Q: What chemical problem does this site pose?

A: The target, the tryptophan synthase alpha chain from Moritella viscosa, presents greasy side chains beside charged and polar ones. A binder has to cover the former without stranding the latter away from water or a partner. Every structure and binding effect described here comes from computation, not measurement.

Q: The binder is a 77-residue minibinder, and these are the sequences.

Target: MKLQSGEGSTLHYAANWDVDTASITTQVEGVTALSGFEMSLETLSAILLESGATLTAPGNLTFGDVEVGILADGDTDQYATLHGLALAKTPLSILGHFSTGKGVDVEANVFITKVSQVTESGALNAYTITLSVSGIPDFKHAS

Starting binder: SIPRSRRIFEITKRLLERASKRLSRLSRLLFFLFDEAEEDGNERVMRKVLEALFVLAKASGAEPDEDFREVERFVNQ

This is the structural model for those sequences.
Amino acid sequence: MKLQSGEGSTLHYAANWDVDTASITTQVEGVTALSGFEMSLETLSAILLESGATLTAPGNLTFGDVEVGILADGDTDQYATLHGLALAKTPLSILGHFSTGKGVDVEANVFITKVSQVTESGALNAYTITLSVSGIPDFKHAS
Amino acid sequence: SIPRSRRIFEITKRLLERASKRLSRLSRLLFFLFDEAEEDGNERVMRKVLEALFVLAKASGAEPDEDFREVERFVNQ
Repeated sequence: MKLQSGEGSTLHYAANWDVDTASITTQVEGVTALSGFEMSLETLSAILLESGATLTAPGNLTFGDVEVGILADGDTDQYATLHGLALAKTPLSILGHFSTGKGVDVEANVFITKVSQVTESGALNAYTITLSVSGIPDFKHAS
Repeated sequence: SIPRSRRIFEITKRLLERASKRLSRLSRLLFFLFDEAEEDGNERVMRKVLEALFVLAKASGAEPDEDFREVERFVNQ
């Protein structure tokens, strides 16, 4: 399974890992795309079953990066903030809503590892950020 | 069968909740994966997730009561 969404997707963040869900309240404005948390149910279930140590000490479970498409809409303050968080390697808690299909909410500990600009005629029109996921995300179906 | 696997899942969930004061993110991931496999009609993966949850229940010190034995019988088939 690879989570993908577009219109209607949301992303919120807070400084530090393992922040209470209710405190993850800063919204990334202009999110146009949200994708990640790539999982193969067959592969993941086999790894968990074959590695009893993983089940009791799951530090070697990994999840794919999250890609976030963001429309800048002339605002550079958020871009500068997110770029600064990436440069500082600030640990972040995120809460992502993936709106495709039945909807999935995911809470995760991340770093921003990449900020990529999309410019046209010298103006910042859009950008992407890439989030590396640390540890095990908390998944639930959106109601 | 898929309905039987769902019933065993509910029992296994009770075992984990009784054995652990706080459910780990790993347990919640496995709960999510069970639901996803059920929606896909993939009983093979549902059973593998139940086996993993039972390992976690044992590691958490679950009491070997009737619920425990029912899950054990199911996952060992």

What does the first step, E39->D in the binder, do?

A: Predicted binding is about the same. On helix 2, the shorter aspartate loses packing against target K102 but keeps the salt bridge, so either acid seems adequate. The starting design remains the current lead.

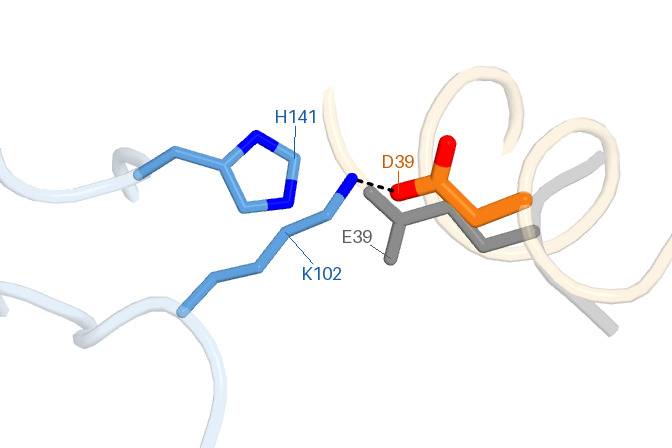
E39->D near target K102 and H141, with the old side chain gray, the new one orange and target residues blue. The close-ups each come from a single predicted structure, whose polar contacts are dashed; a bond that most other predictions lack is treated as absent in the text.

Q: And L29->M?

A: It is predicted to bind worse. Both side chains reach from helix 2 to target F63, I136 and F139, though binder R28 stops packing against target D138. Branched leucine may fit this hydrophobic patch better than flexible methionine, and it stays.

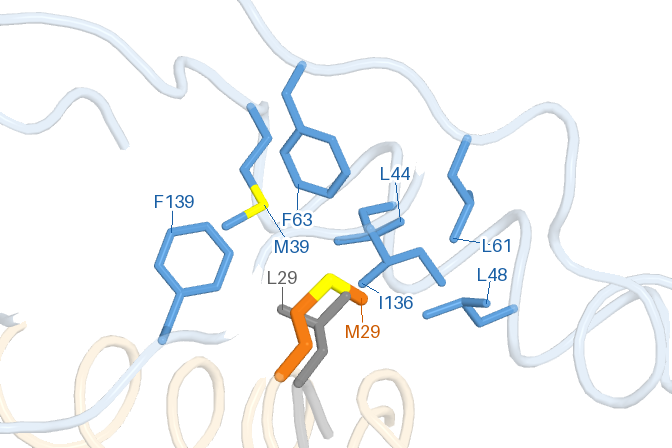
L29->M among target M39, L44, L48, L61, F63, I136 and F139.

Q: What about L33->W, K48->F, V55->F and L56->A together?

A: They are predicted to destabilize the complex greatly. The binder shifts, with W33 trading target L41 for M1, M39 and S40. On helix 3, F48 moves from target S45 and L49 to L41 and L44, F55 keeps target L55, and A56 only grazes it. Three new rings may be too bulky, but no edit can be singled out, and none is kept.

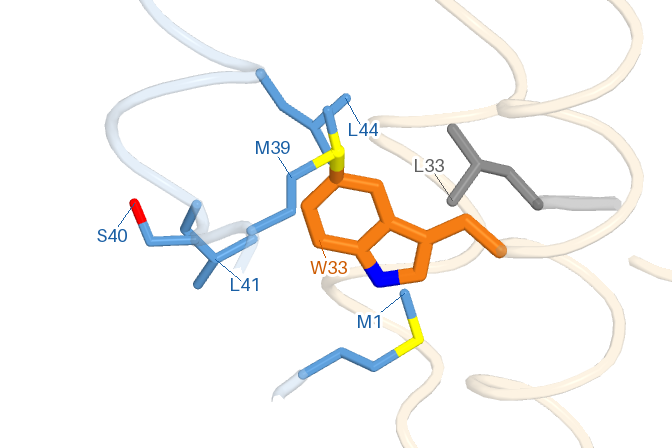
L33->W with target M1, M39, S40, L41 and L44.

Q: How does A52->K fare?

A: No real change is expected. Alanine on helix 3 touches target L55; lysine adds I47, L48 and a hydrogen bond to the target's E50 backbone. The cost of putting a charge among greasy residues may cancel those gains. The current lead stands.

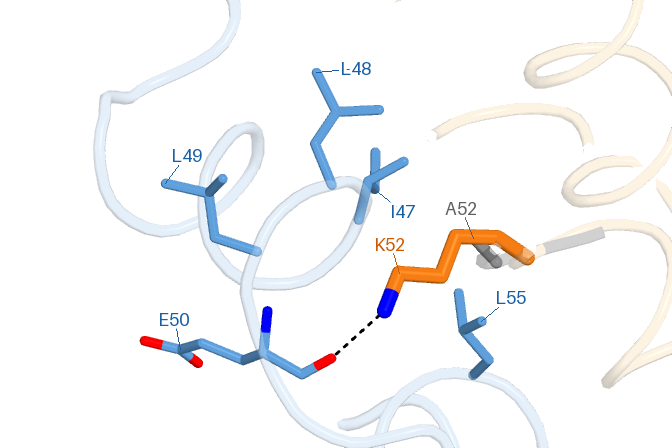
A52->K beside target I47, L48, L49, E50 and L55.

Q: Next come D35->E, L53->M, L56->V and S60->H.

A: This set is predicted to bind better and becomes the current lead. The longer E35 on helix 2 adds a hydrogen bond to its packing against target H141. On helix 3, position 56 switches from target L55 to L48, while 53 and 60 still make no lasting contact. Binder K48 gains a salt bridge to target E42 and binder V49 meets target L41, though binder L26 and R28 lose some packing. The credit belongs to the group.

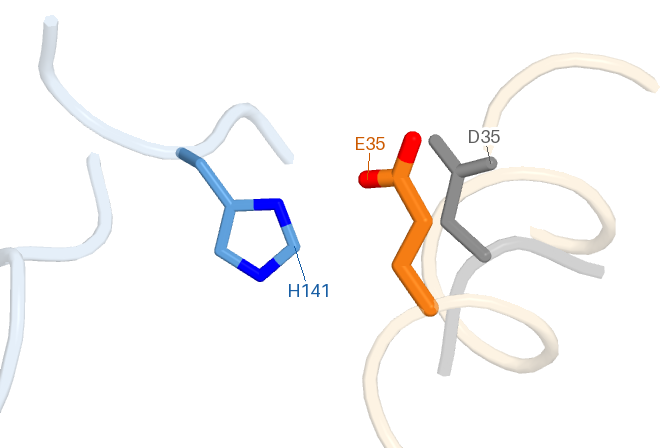
D35->E next to target H141.

Q: What follows from L26->F, L33->H, E51->V and V56->L?

A: They are expected to hurt badly and are dropped. In the current lead, binder L26 rests on target I136, L33 on target M1 and M39, and V56 on target L48, while E51 skims target L49. The variant cannot be placed reliably, so its contacts are unknown. Crowding at 26 or polarity at 33 could contribute.

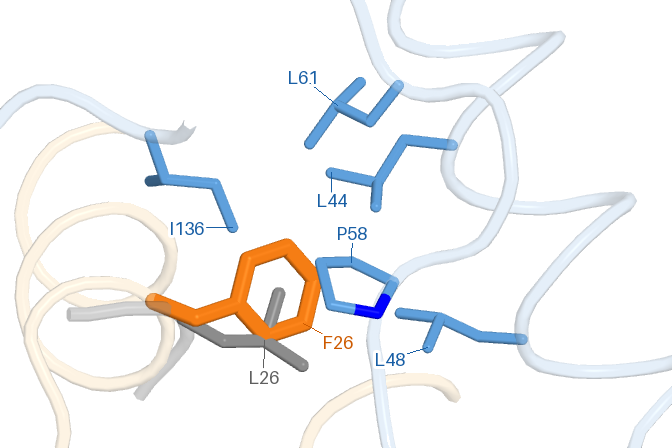
L26->F laid onto the earlier design's pose, with target L44, L48, P58, L61 and I136.

Q: And R28->H, F32->H, E36->R and V56->P?

A: The predicted binding is far worse, with no trustworthy placement, so the current lead holds. The edits replace the binder's R28, which pairs with target D138; F32, which lies against target M1, V104, F139 and H141; and E36, which hydrogen-bonds to target H141. Proline may also distort helix 3 where V56 meets target L48. Their separate effects are unknown.

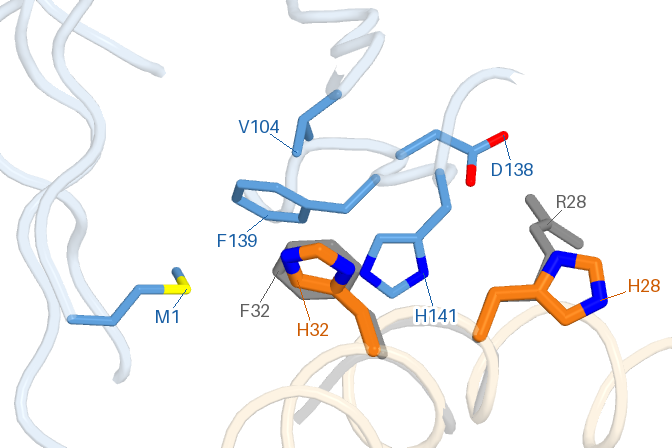
F32->H and R28->H laid onto the earlier design's pose, with target M1, V104, D138, F139 and H141.

Q: What does R22->K do?

A: It is expected to hurt, so arginine stays. Neither residue at this loop position holds a target contact, leaving no direct explanation. Elsewhere, target L41 swaps binder V49 for L33, and binder K48 loses its bridge to target E42.

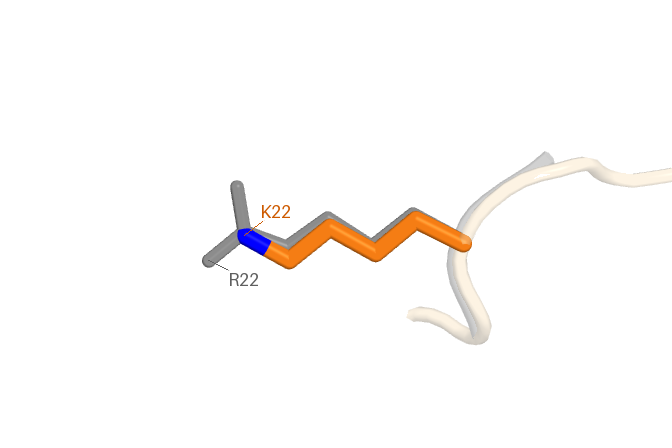
R22->K, with no target residue close enough to draw.

Q: And S27->V?

A: The prediction is essentially unchanged. This helix 2 position has no lasting target contact with either residue, so the added grease presumably has nothing to cover. Serine stays.

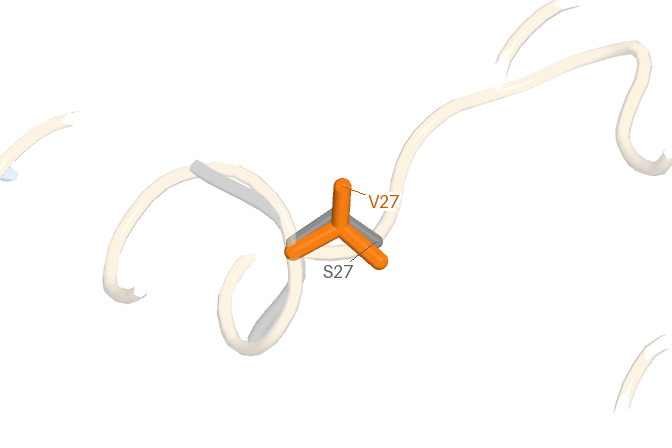
S27->V, with no target residue near enough to show.

Q: What about E51->K?

A: It is expected neither to help nor to hurt, and is not kept. Glutamate on helix 3 only brushes target L49, and lysine has no steady partner, although binder L26 regains target L55. Charge seems to matter little here.

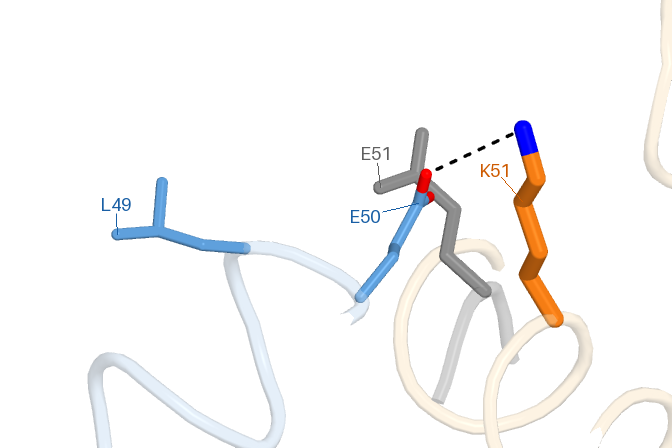
E51->K near target L49 and E50.

Q: How does K48->H fare?

A: Histidine is predicted to destabilize the complex, so lysine stays. The salt bridge to target E42 gives way to a glancing touch on target S45, and binder V49 loses target L41. A shorter, mostly neutral side chain probably serves this polar edge less well.

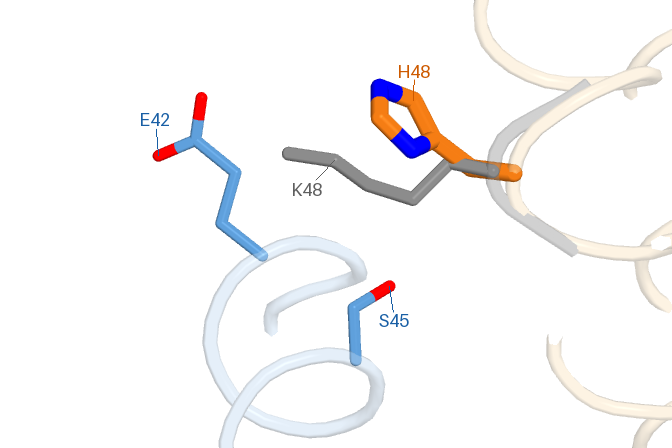
K48->H with target E42 and S45.

Q: And L33->T?

A: That variant is predicted to bind far worse and is discarded. Leucine on helix 2 covers target M1 and M39, whereas threonine scarcely reaches M39. Binder L29 and E36 pick up contacts with those methionines, but binder V49 loses target L41. Threonine is likely too small and polar here, and it also favors helices less.

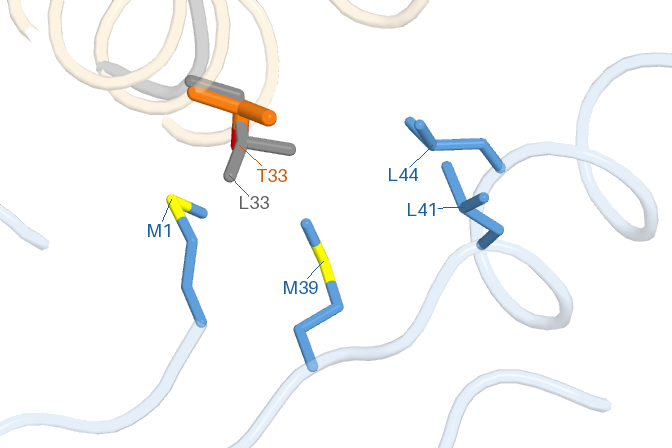
L33->T amid target M1, M39, L41 and L44.

Q: What happens with A52->L?

A: Leucine is predicted to stabilize the complex, giving a new current lead. Where alanine only grazes target L48, leucine nestles against target L44, S45, L48 and L49. It plausibly fills a hydrophobic gap without lysine's charge. Binder L29 gains target M39, binder H60 reaches target L55, and binder K48 exchanges its salt bridge for a hydrogen bond to target S45.

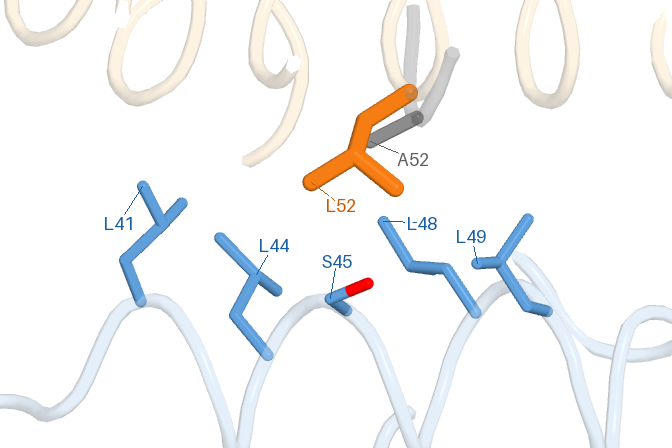
A52->L against target L41, L44, S45, L48 and L49.

Q: What about E35->L, V49->A, E51->R and V55->I?

A: Together they are expected to hurt, and none carries forward. Binder L35 touches target H141 but cannot hydrogen-bond to it, A49 loses target L41, and R51 finds no partner. Binder I55 sits more firmly on target L49, but contacts from binder L29, K48 and H60 disappear. Any of these losses could matter.

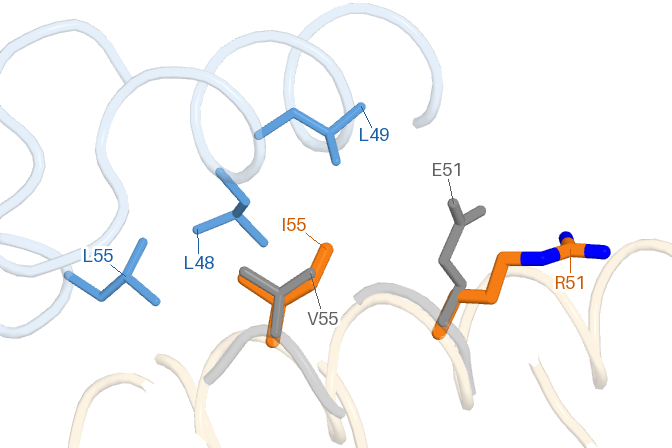
V55->I and E51->R near target L48, L49 and L55.

Q: And L52->I?

A: The isomer is predicted to bind worse, so leucine stays. Isoleucine keeps target S45 and gains L41, but lets go of L44, L48 and L49. Binder V55 gains target L49, while binder F32 loses target K140. Branching nearer the backbone seems to suit this gap less well.

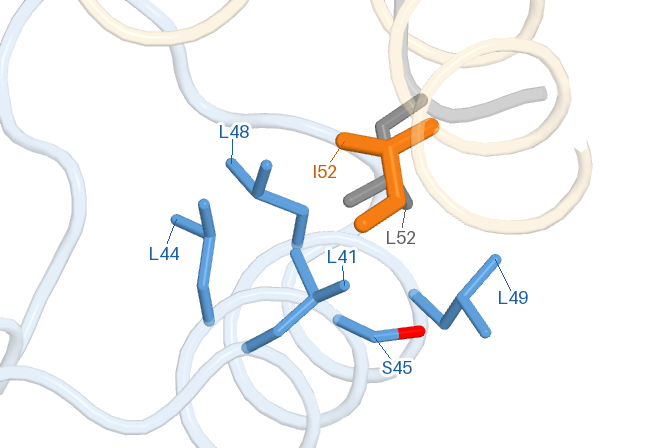
L52->I with target L41, L44, S45, L48 and L49.

Q: What does V45->I do?

A: Predicted binding holds level, and valine stays. Both residues, on helix 3, make only slight contact with target L41, so the extra carbon apparently covers little. Binder E36 loses its packing on target H141 without evident cost.

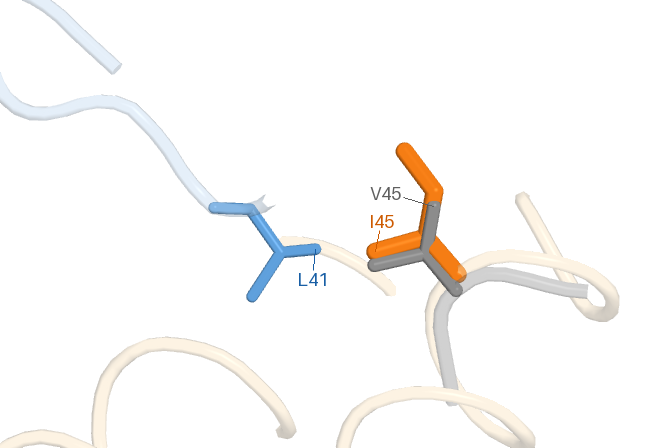
V45->I beside target L41.

Q: And R28->Y, F32->W, L33->V and L52->A?

A: They are predicted to destabilize the complex severely, and no dependable pose emerges. The binder loses the charge that pairs with target D138, enlarges the ring against target F139, and shrinks the side chains covering target M39 and the helical leucines. The reversal of A52->L probably contributes, but the blame cannot be divided.

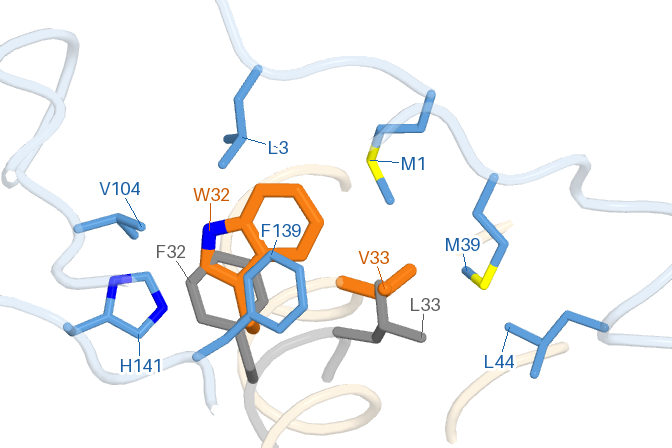
F32->W and L33->V with target M1, L3, M39, L44, V104, F139 and H141.

Q: Which design comes out best overall?

A: The current lead, carrying D35->E, A52->L, L53->M, L56->V and S60->H. It is predicted to bind far better than the start, with a confidently modelled interface.

Final binder: SIPRSRRIFEITKRLLERASKRLSRLSRLLFFLFEEAEEDGNERVMRKVLELMFVVAKAHGAEPDEDFREVERFVNQ

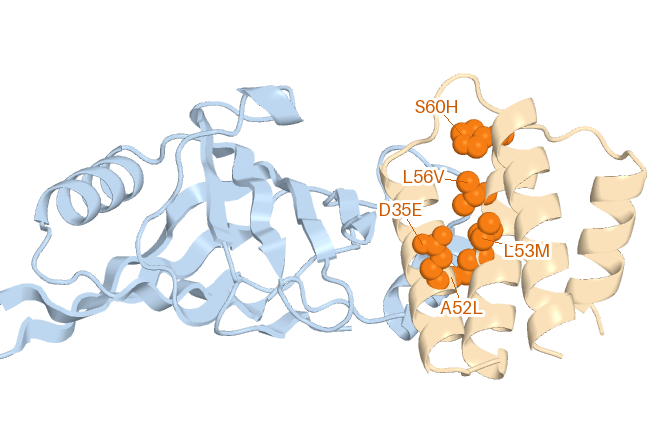
The whole final complex, with the target pale blue, the binder pale orange and the side chains that differ from the start as orange spheres.

Q: What does this target want from a binder?

A: The predictions favor a hydrophobic center with well-matched shapes. Single edits support leucine at binder 29 against target F63, I136 and F139, at 33 against target M39, and at 52 against target L44, L48 and L49. Binder F32 also packs broadly around target F139, though it is never changed alone.

Around that center, the modelled interface uses polar partners: binder R25 and R28 for target E107 and D138, glutamates at 35 and 36 for target H141, either acid at 39 for target K102, and lysine at 48 for target S45 or E42. Binder positions 27, 45 and 51 tolerate the edits tried.

The predictions argue against a small polar residue at 33, histidine at 48, and replacing several central contacts at once. Even the mild-looking L29->M, L52->I and R22->K are expected to hurt, so similar chemistry does not guarantee a similar fit.